User: The target is pyridoxamine 5'-phosphate oxidase from Tessaracoccus: MENDEVTYFSPIPEEECRSLLGSVEFGRVAWTADDGVMVLPVNFQLVDGHVVFHTAQGSTLAKIADGANVAFQADEIDPDSAIGWSVLLRGTTRQAPANIPAHSWMSDERSLGVMIEETSLSGRVISGRKREQS

The starting nanobody, numbered sequentially, is: QVQLQESGGGLVQAGGSLRLSCTTSGFTSSSSVNSWFRQAPGEEREFVGRITPNDIFIRYADSVKGRFTISRDNAKNTFYLQMNSLKTEDTAVYYCAAIEYYTSQPYWGQGTQVTVSS

A model of the two together, with the target as the first chain:
Amino acid sequence: MENDEVTYFSPIPEEECRSLLGSVEFGRVAWTADDGVMVLPVNFQLVDGHVVFHTAQGSTLAKIADGANVAFQADEIDPDSAIGWSVLLRGTTRQAPANIPAHSWMSDERSLGVMIEETSLSGRVISGRKREQS
Amino acid sequence: QVQLQESGGGLVQAGGSLRLSCTTSGFTSSSSVNSWFRQAPGEEREFVGRITPNDIFIRYADSVKGRFTISRDNAKNTFYLQMNSLKTEDTAVYYCAAIEYYTSQPYWGQGTQVTVSS
Repeated sequence: MENDEVTYFSPIPEEECRSLLGSVEFGRVAWTADDGVMVLPVNFQLVDGHVVFHTAQGSTLAKIADGANVAFQADEIDPDSAIGWSVLLRGTTRQAPANIPAHSWMSDERSLGVMIEETSLSGRVISGRKREQS
Repeated sequence: QVQLQESGGGLVQAGGSLRLSCTTSGFTSSSSVNSWFRQAPGEEREFVGRITPNDIFIRYADSVKGRFTISRDNAKNTFYLQMNSLKTEDTAVYYCAAIEYYTSQPYWGQGTQVTVSS
């Protein structure tokens, strides 16, 4: 008999949430638009602990690049075990700082950087019932 | 300074086992995500598996699932890769990587050679 059934959504400490975000490359940004709640995938990175993603000028995401209240979510779930994690970050968007590390920013592209100034960060373990009959 | 150091590589017959170790220093490993990668000559670096803080989540590449096991000993700042039922196609340089909570870039070890002979 295992405790999986009673520990469905254990919280994850903030430091571990940031490590988990650093281990994946894609997440989703959600916000309230005129025609309802919007959710779009983004390829993101952490810069000084902040979620940053880039988008094209004129894109749907460019419309929320500064001053928007957003939620950002990333996860990783193993479908074989049904175990994983989910991290939710909420905050306000800002244009990303122009400071570039050595040369990873490709400024010849019309890339608009968006940084999320977080107001909250939380994470949860996703744990299903995985007991095999034996 | 930050270091990851792999050990435990070597030559082994197919069907055999090896355990790789990755010892970390210069950062606290209890909140880190540790990953194992491998690279055969002339190929891209391939994901093998990762373990998250407190062993909450462990993921393996399909090619090693069921044969390889990742574990961690936070008291020793050490991550392990137990490799069983080794095949010649597991021959590669194996790298340890770790991601800390205050950086967006992984730290890498120097790699350790695993050679599986038929």

All structures and outcomes here are computed, not measured. What does the binder swap T103S in CDR3 do?

Expert: The prediction is essentially unchanged. Serine keeps the hydroxyl and drops a methyl, but neither version can be placed reliably on the target. The start remains the incumbent, the design to beat.

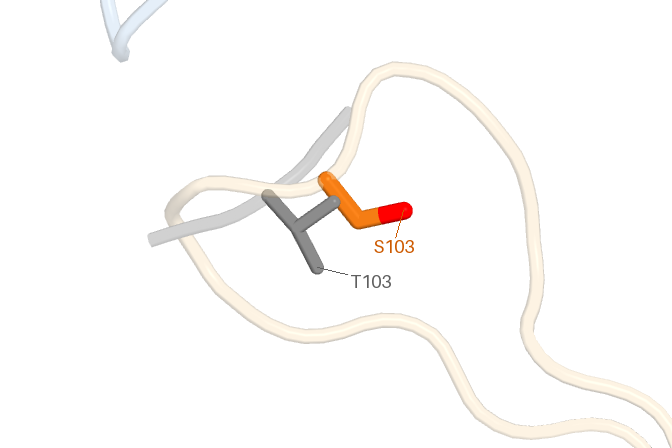
T103S, old side chain gray and new orange, with no target residue (blue in other close-ups) near enough to draw. Here and below, any dashes link polar atoms that lie close in one sampled model; the description keeps to bonds found in a majority of the models.

User: What about V33L in CDR1 with S104N in CDR3?

Expert: The pair comes out behind in the prediction. Both side chains grow, but there are no trustworthy contacts to explain the loss.

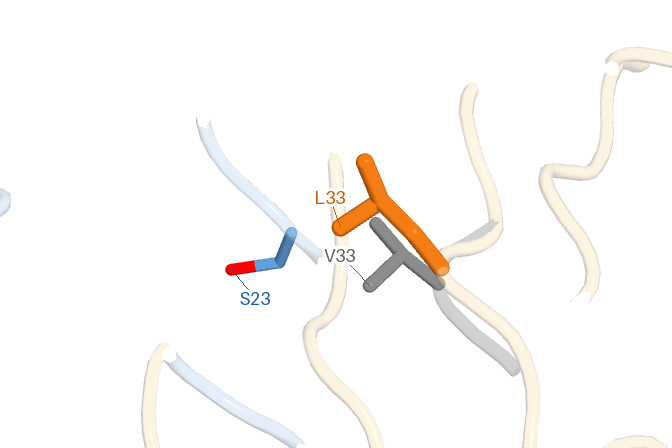
V33L beside target S23, with the old binder overlaid on the new pose.

User: And I99Q in CDR3?

Expert: It is predicted to destabilize the complex. A hydrophobic side chain becomes a polar amide, and the binder's placement stays uncertain.

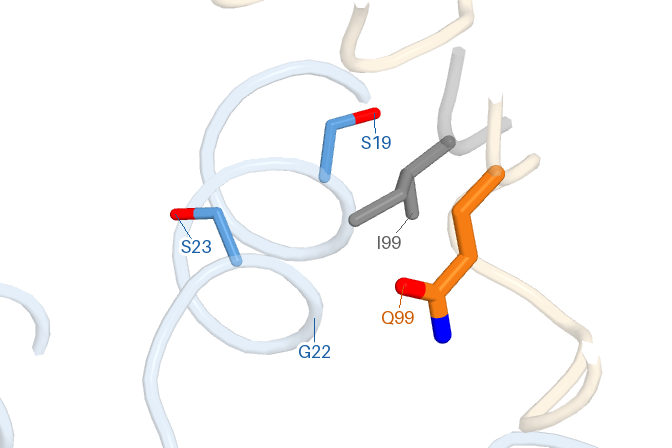
I99Q with target S19, G22 and S23.

User: How do F57N in CDR2 and Y101R in CDR3 fare?

Expert: They fall behind in the prediction. Both remove aromatic rings, but neither can be blamed individually, and no dependable pose emerges.

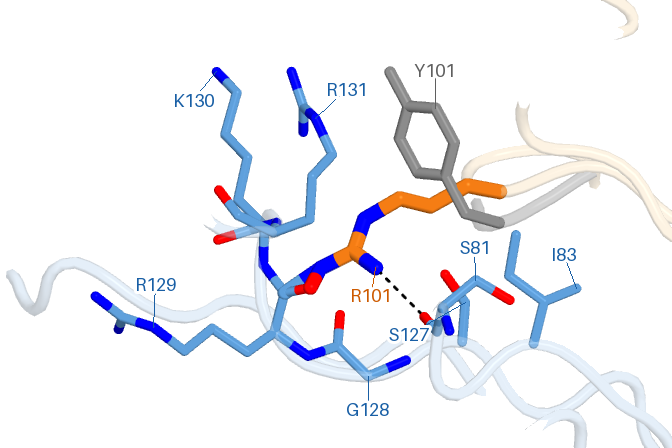
Y101R near target S81, I83 and S127 to R131, with the old binder overlaid on the new pose.

User: What about S31G and V33T, both in CDR1?

Expert: This step is predicted to destabilize the complex. Glycine adds flexibility and threonine adds polarity, but with the docking unresolved, the cause is unclear.

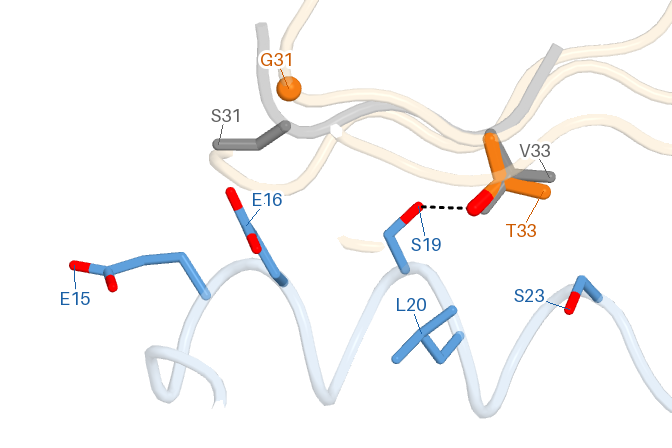
S31G and V33T with target E15, E16, S19, L20 and S23.

User: And S30R in CDR1 with F57D?

Expert: The prediction puts them behind the incumbent. Two neutral side chains become charged, and the binder still finds no convincing position.

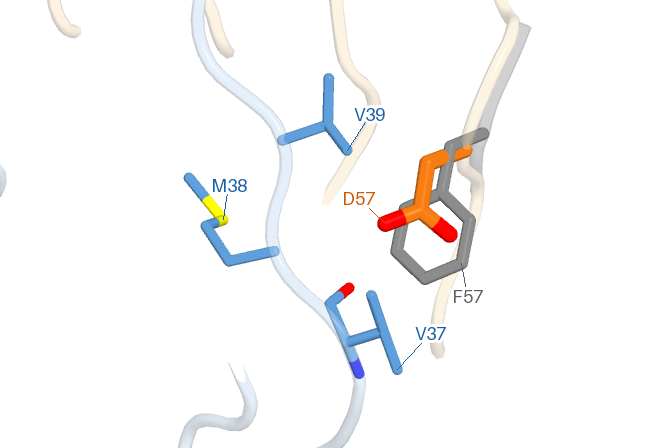
F57D near target V37, M38 and V39, with the old binder overlaid on the new pose.

User: What does N54S in CDR2 do?

Expert: It comes out about level in the prediction. Shortening this polar side chain leaves the placement unsettled, so the start stays the incumbent.

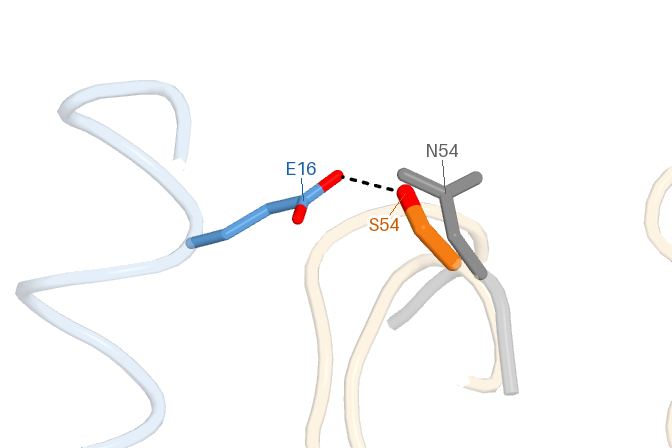
N54S beside target E16.

User: And N54S together with Y101P?

Expert: That pair comes out far ahead in the prediction and becomes the incumbent. The binder now settles against a target helix, where its S54 hydrogen-bonds to target E16 and its P101 rests against target E15.

Since N54S alone changes little, proline appears decisive, at least alongside S54. Its compact ring restricts the backbone and may hold CDR3 in a shape that suits the helix.

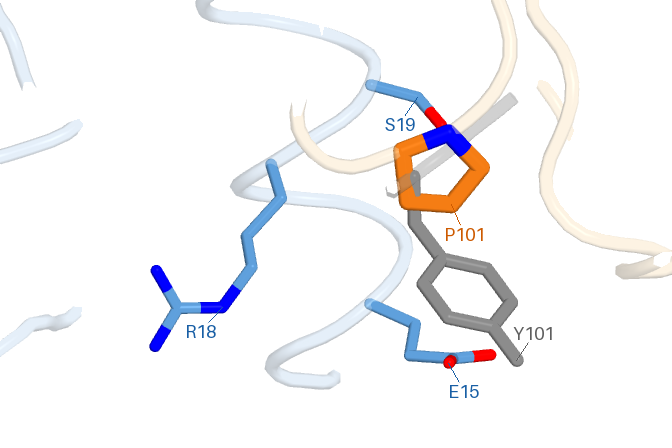
Y101P with target E15, R18 and S19.

User: Building on that, what does V33I do?

Expert: It is predicted to destabilize the complex. Isoleucine touches target S19, L20 and S23 just as valine does, but binder S104 loses its packing against target L46. The extra carbon may nudge the binder enough to disturb CDR3.

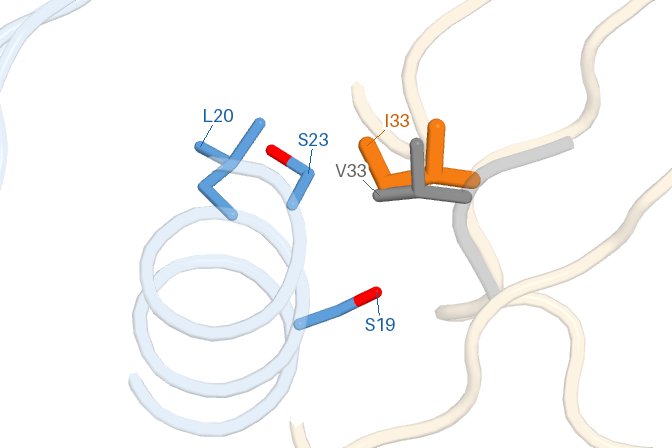
V33I with target S19, L20 and S23.

User: What about I56T in CDR2 with I99E?

Expert: They land far behind in the prediction. In the incumbent, I56 lies against target V125, and I99 against target G22 and S23; after the swaps, the pose is no longer reliable. Losing hydrophobic surface or burying a charge could be responsible, but this step cannot separate the two.

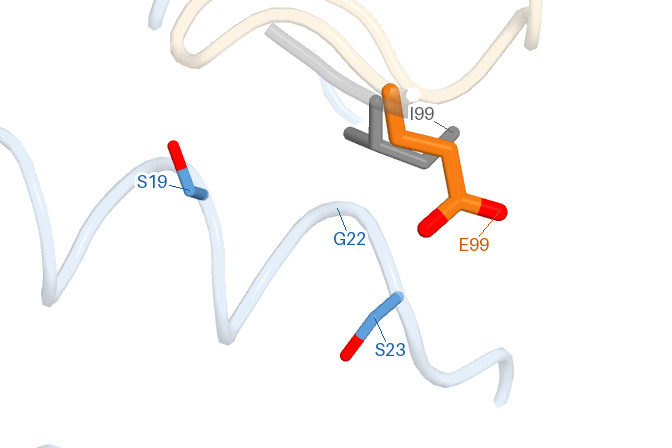
I99E with target S19, G22 and S23.

User: And V33Y, S54K and P101R together?

Expert: They are predicted to destabilize the complex greatly. The originals all meet the target helix: V33 at target S19, L20 and S23, S54 at target E16, and P101 at target E15. With the replacements, no clear binding mode survives. Crowding plausibly outweighs any attraction between the new positive charges and those glutamates.

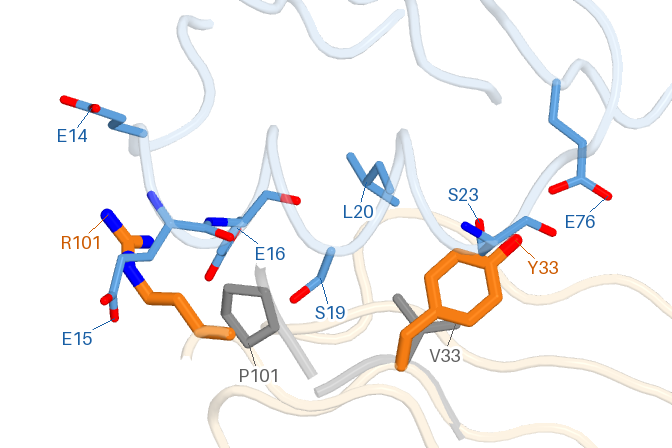
P101R and V33Y near target E15, E16, S19, L20 and S23, with the variant overlaid on the earlier pose.

User: What does S29F in CDR1 do?

Expert: It is predicted to stabilize the complex and joins the incumbent. The S29 hydrogen bond to target E15 disappears, and F29 makes no lasting contact of its own. Elsewhere, binder F57 gains packing against target I12, L20 and V125, while binder V33, P53 and I56 lose theirs against target L20, E16 and V125, respectively. The benefit therefore seems indirect, perhaps a shift that seats the F57 ring in a hydrophobic patch.

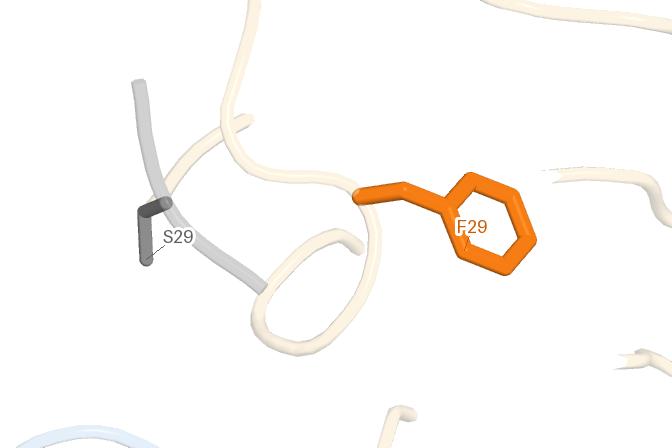
S29F, with the old binder overlaid on the new pose and no target residue near enough to draw.

User: How about S31T, I56Y and I99Q?

Expert: The prediction puts this trio far behind. Beforehand, binder S31 touches target E15 and hydrogen-bonds through its backbone to target S19, I56 grazes target I83, and I99 meets target G22. Afterward, the binder cannot be placed reliably. Tyrosine adds the most bulk and might not fit.

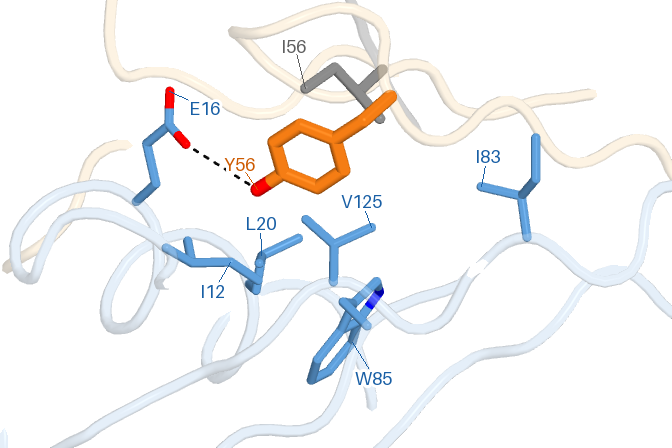
I56Y with target I12, E16, L20, I83, W85 and V125.

User: And just S31T with I99Q?

Expert: They come out behind in the prediction, though less severely, which implicates I56Y in the larger loss. T31 keeps serine's contacts, and Q99 packs against target G22 and S23. Binder P53 and I56 regain target E16 and V125, but binder F57 trades target I12, L20 and V125 for E76. That retreat from the hydrophobic patch may be the cost.

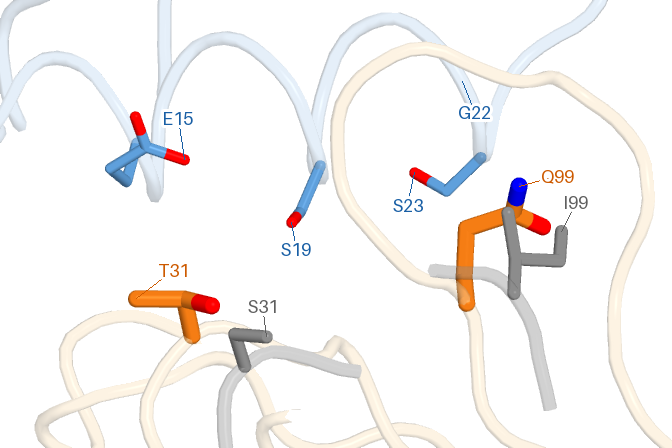
S31T and I99Q with target E15, S19, G22 and S23.

User: What about T52S in CDR2 with I56E and I99Q?

Expert: Together they are predicted to stabilize the complex, and all three are kept. S52 retains the hydrogen bond to target E16 but gives up threonine's contact with target L20. Binder P53 now leans on target E16 and S19, and binder S54 adds a backbone hydrogen bond to that glutamate, suggesting a closer CDR2 fit.

E56 only brushes target I83, as isoleucine does, and now V125. Q99 stays against target G22 and adds a hydrogen bond to its backbone. No single swap earns the credit, particularly as I99Q also appears in losing steps.

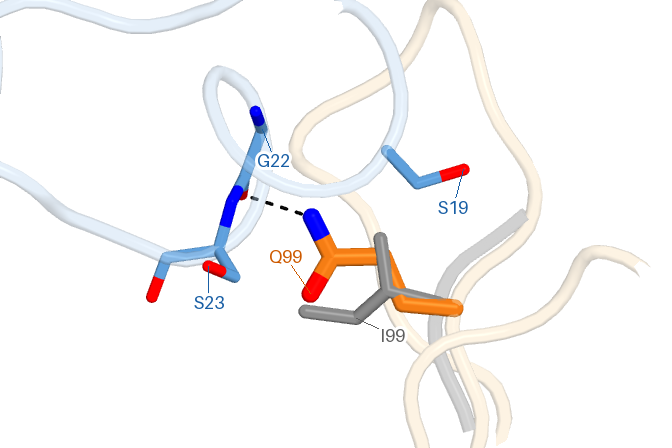
I99Q with target S19, G22 and S23.

User: Which design is best overall?

Expert: The incumbent carrying S29F, T52S, N54S, I56E, I99Q and Y101P comes out far ahead of the start in the prediction, with moderate confidence in its interface. Its sequence is: QVQLQESGGGLVQAGGSLRLSCTTSGFTFSSSVNSWFRQAPGEEREFVGRISPSDEFIRYADSVKGRFTISRDNAKNTFYLQMNSLKTEDTAVYYCAAQEPYTSQPYWGQGTQVTVSS

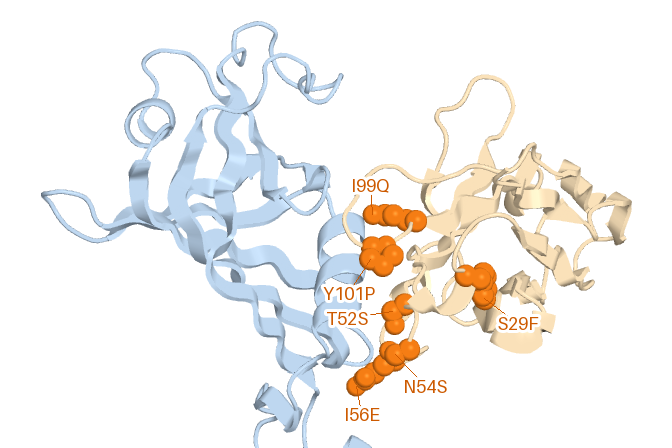
The final complex, target pale blue and binder pale orange, with side chains changed from the start as orange spheres.

User: What does this target want from a binder?

Expert: The predictions favor compact binder residues against the target helix: S31, V33, P53 and P101 for close packing, and S52 and S54 for hydrogen bonds to target E16. Binder F57 supplies an aromatic ring for target I12, L20, I83, W85 and V125, while Q99 suits target G22 in the final combination.

Among unchanged binder residues, R50 forms a salt bridge with target E76, and K65 with target D78 and D80, while R59 lies along the same acidic stretch. Binder Y102 pairs backbones with target D48 and G49, and S104 with target L46.

The predictions disfavor enlarging binder V33 or placing tyrosine at 56. Less certainly, because these swaps come in combinations, they argue against polar replacements for F57, a negative charge at 99, and long positive side chains at 54 and 101.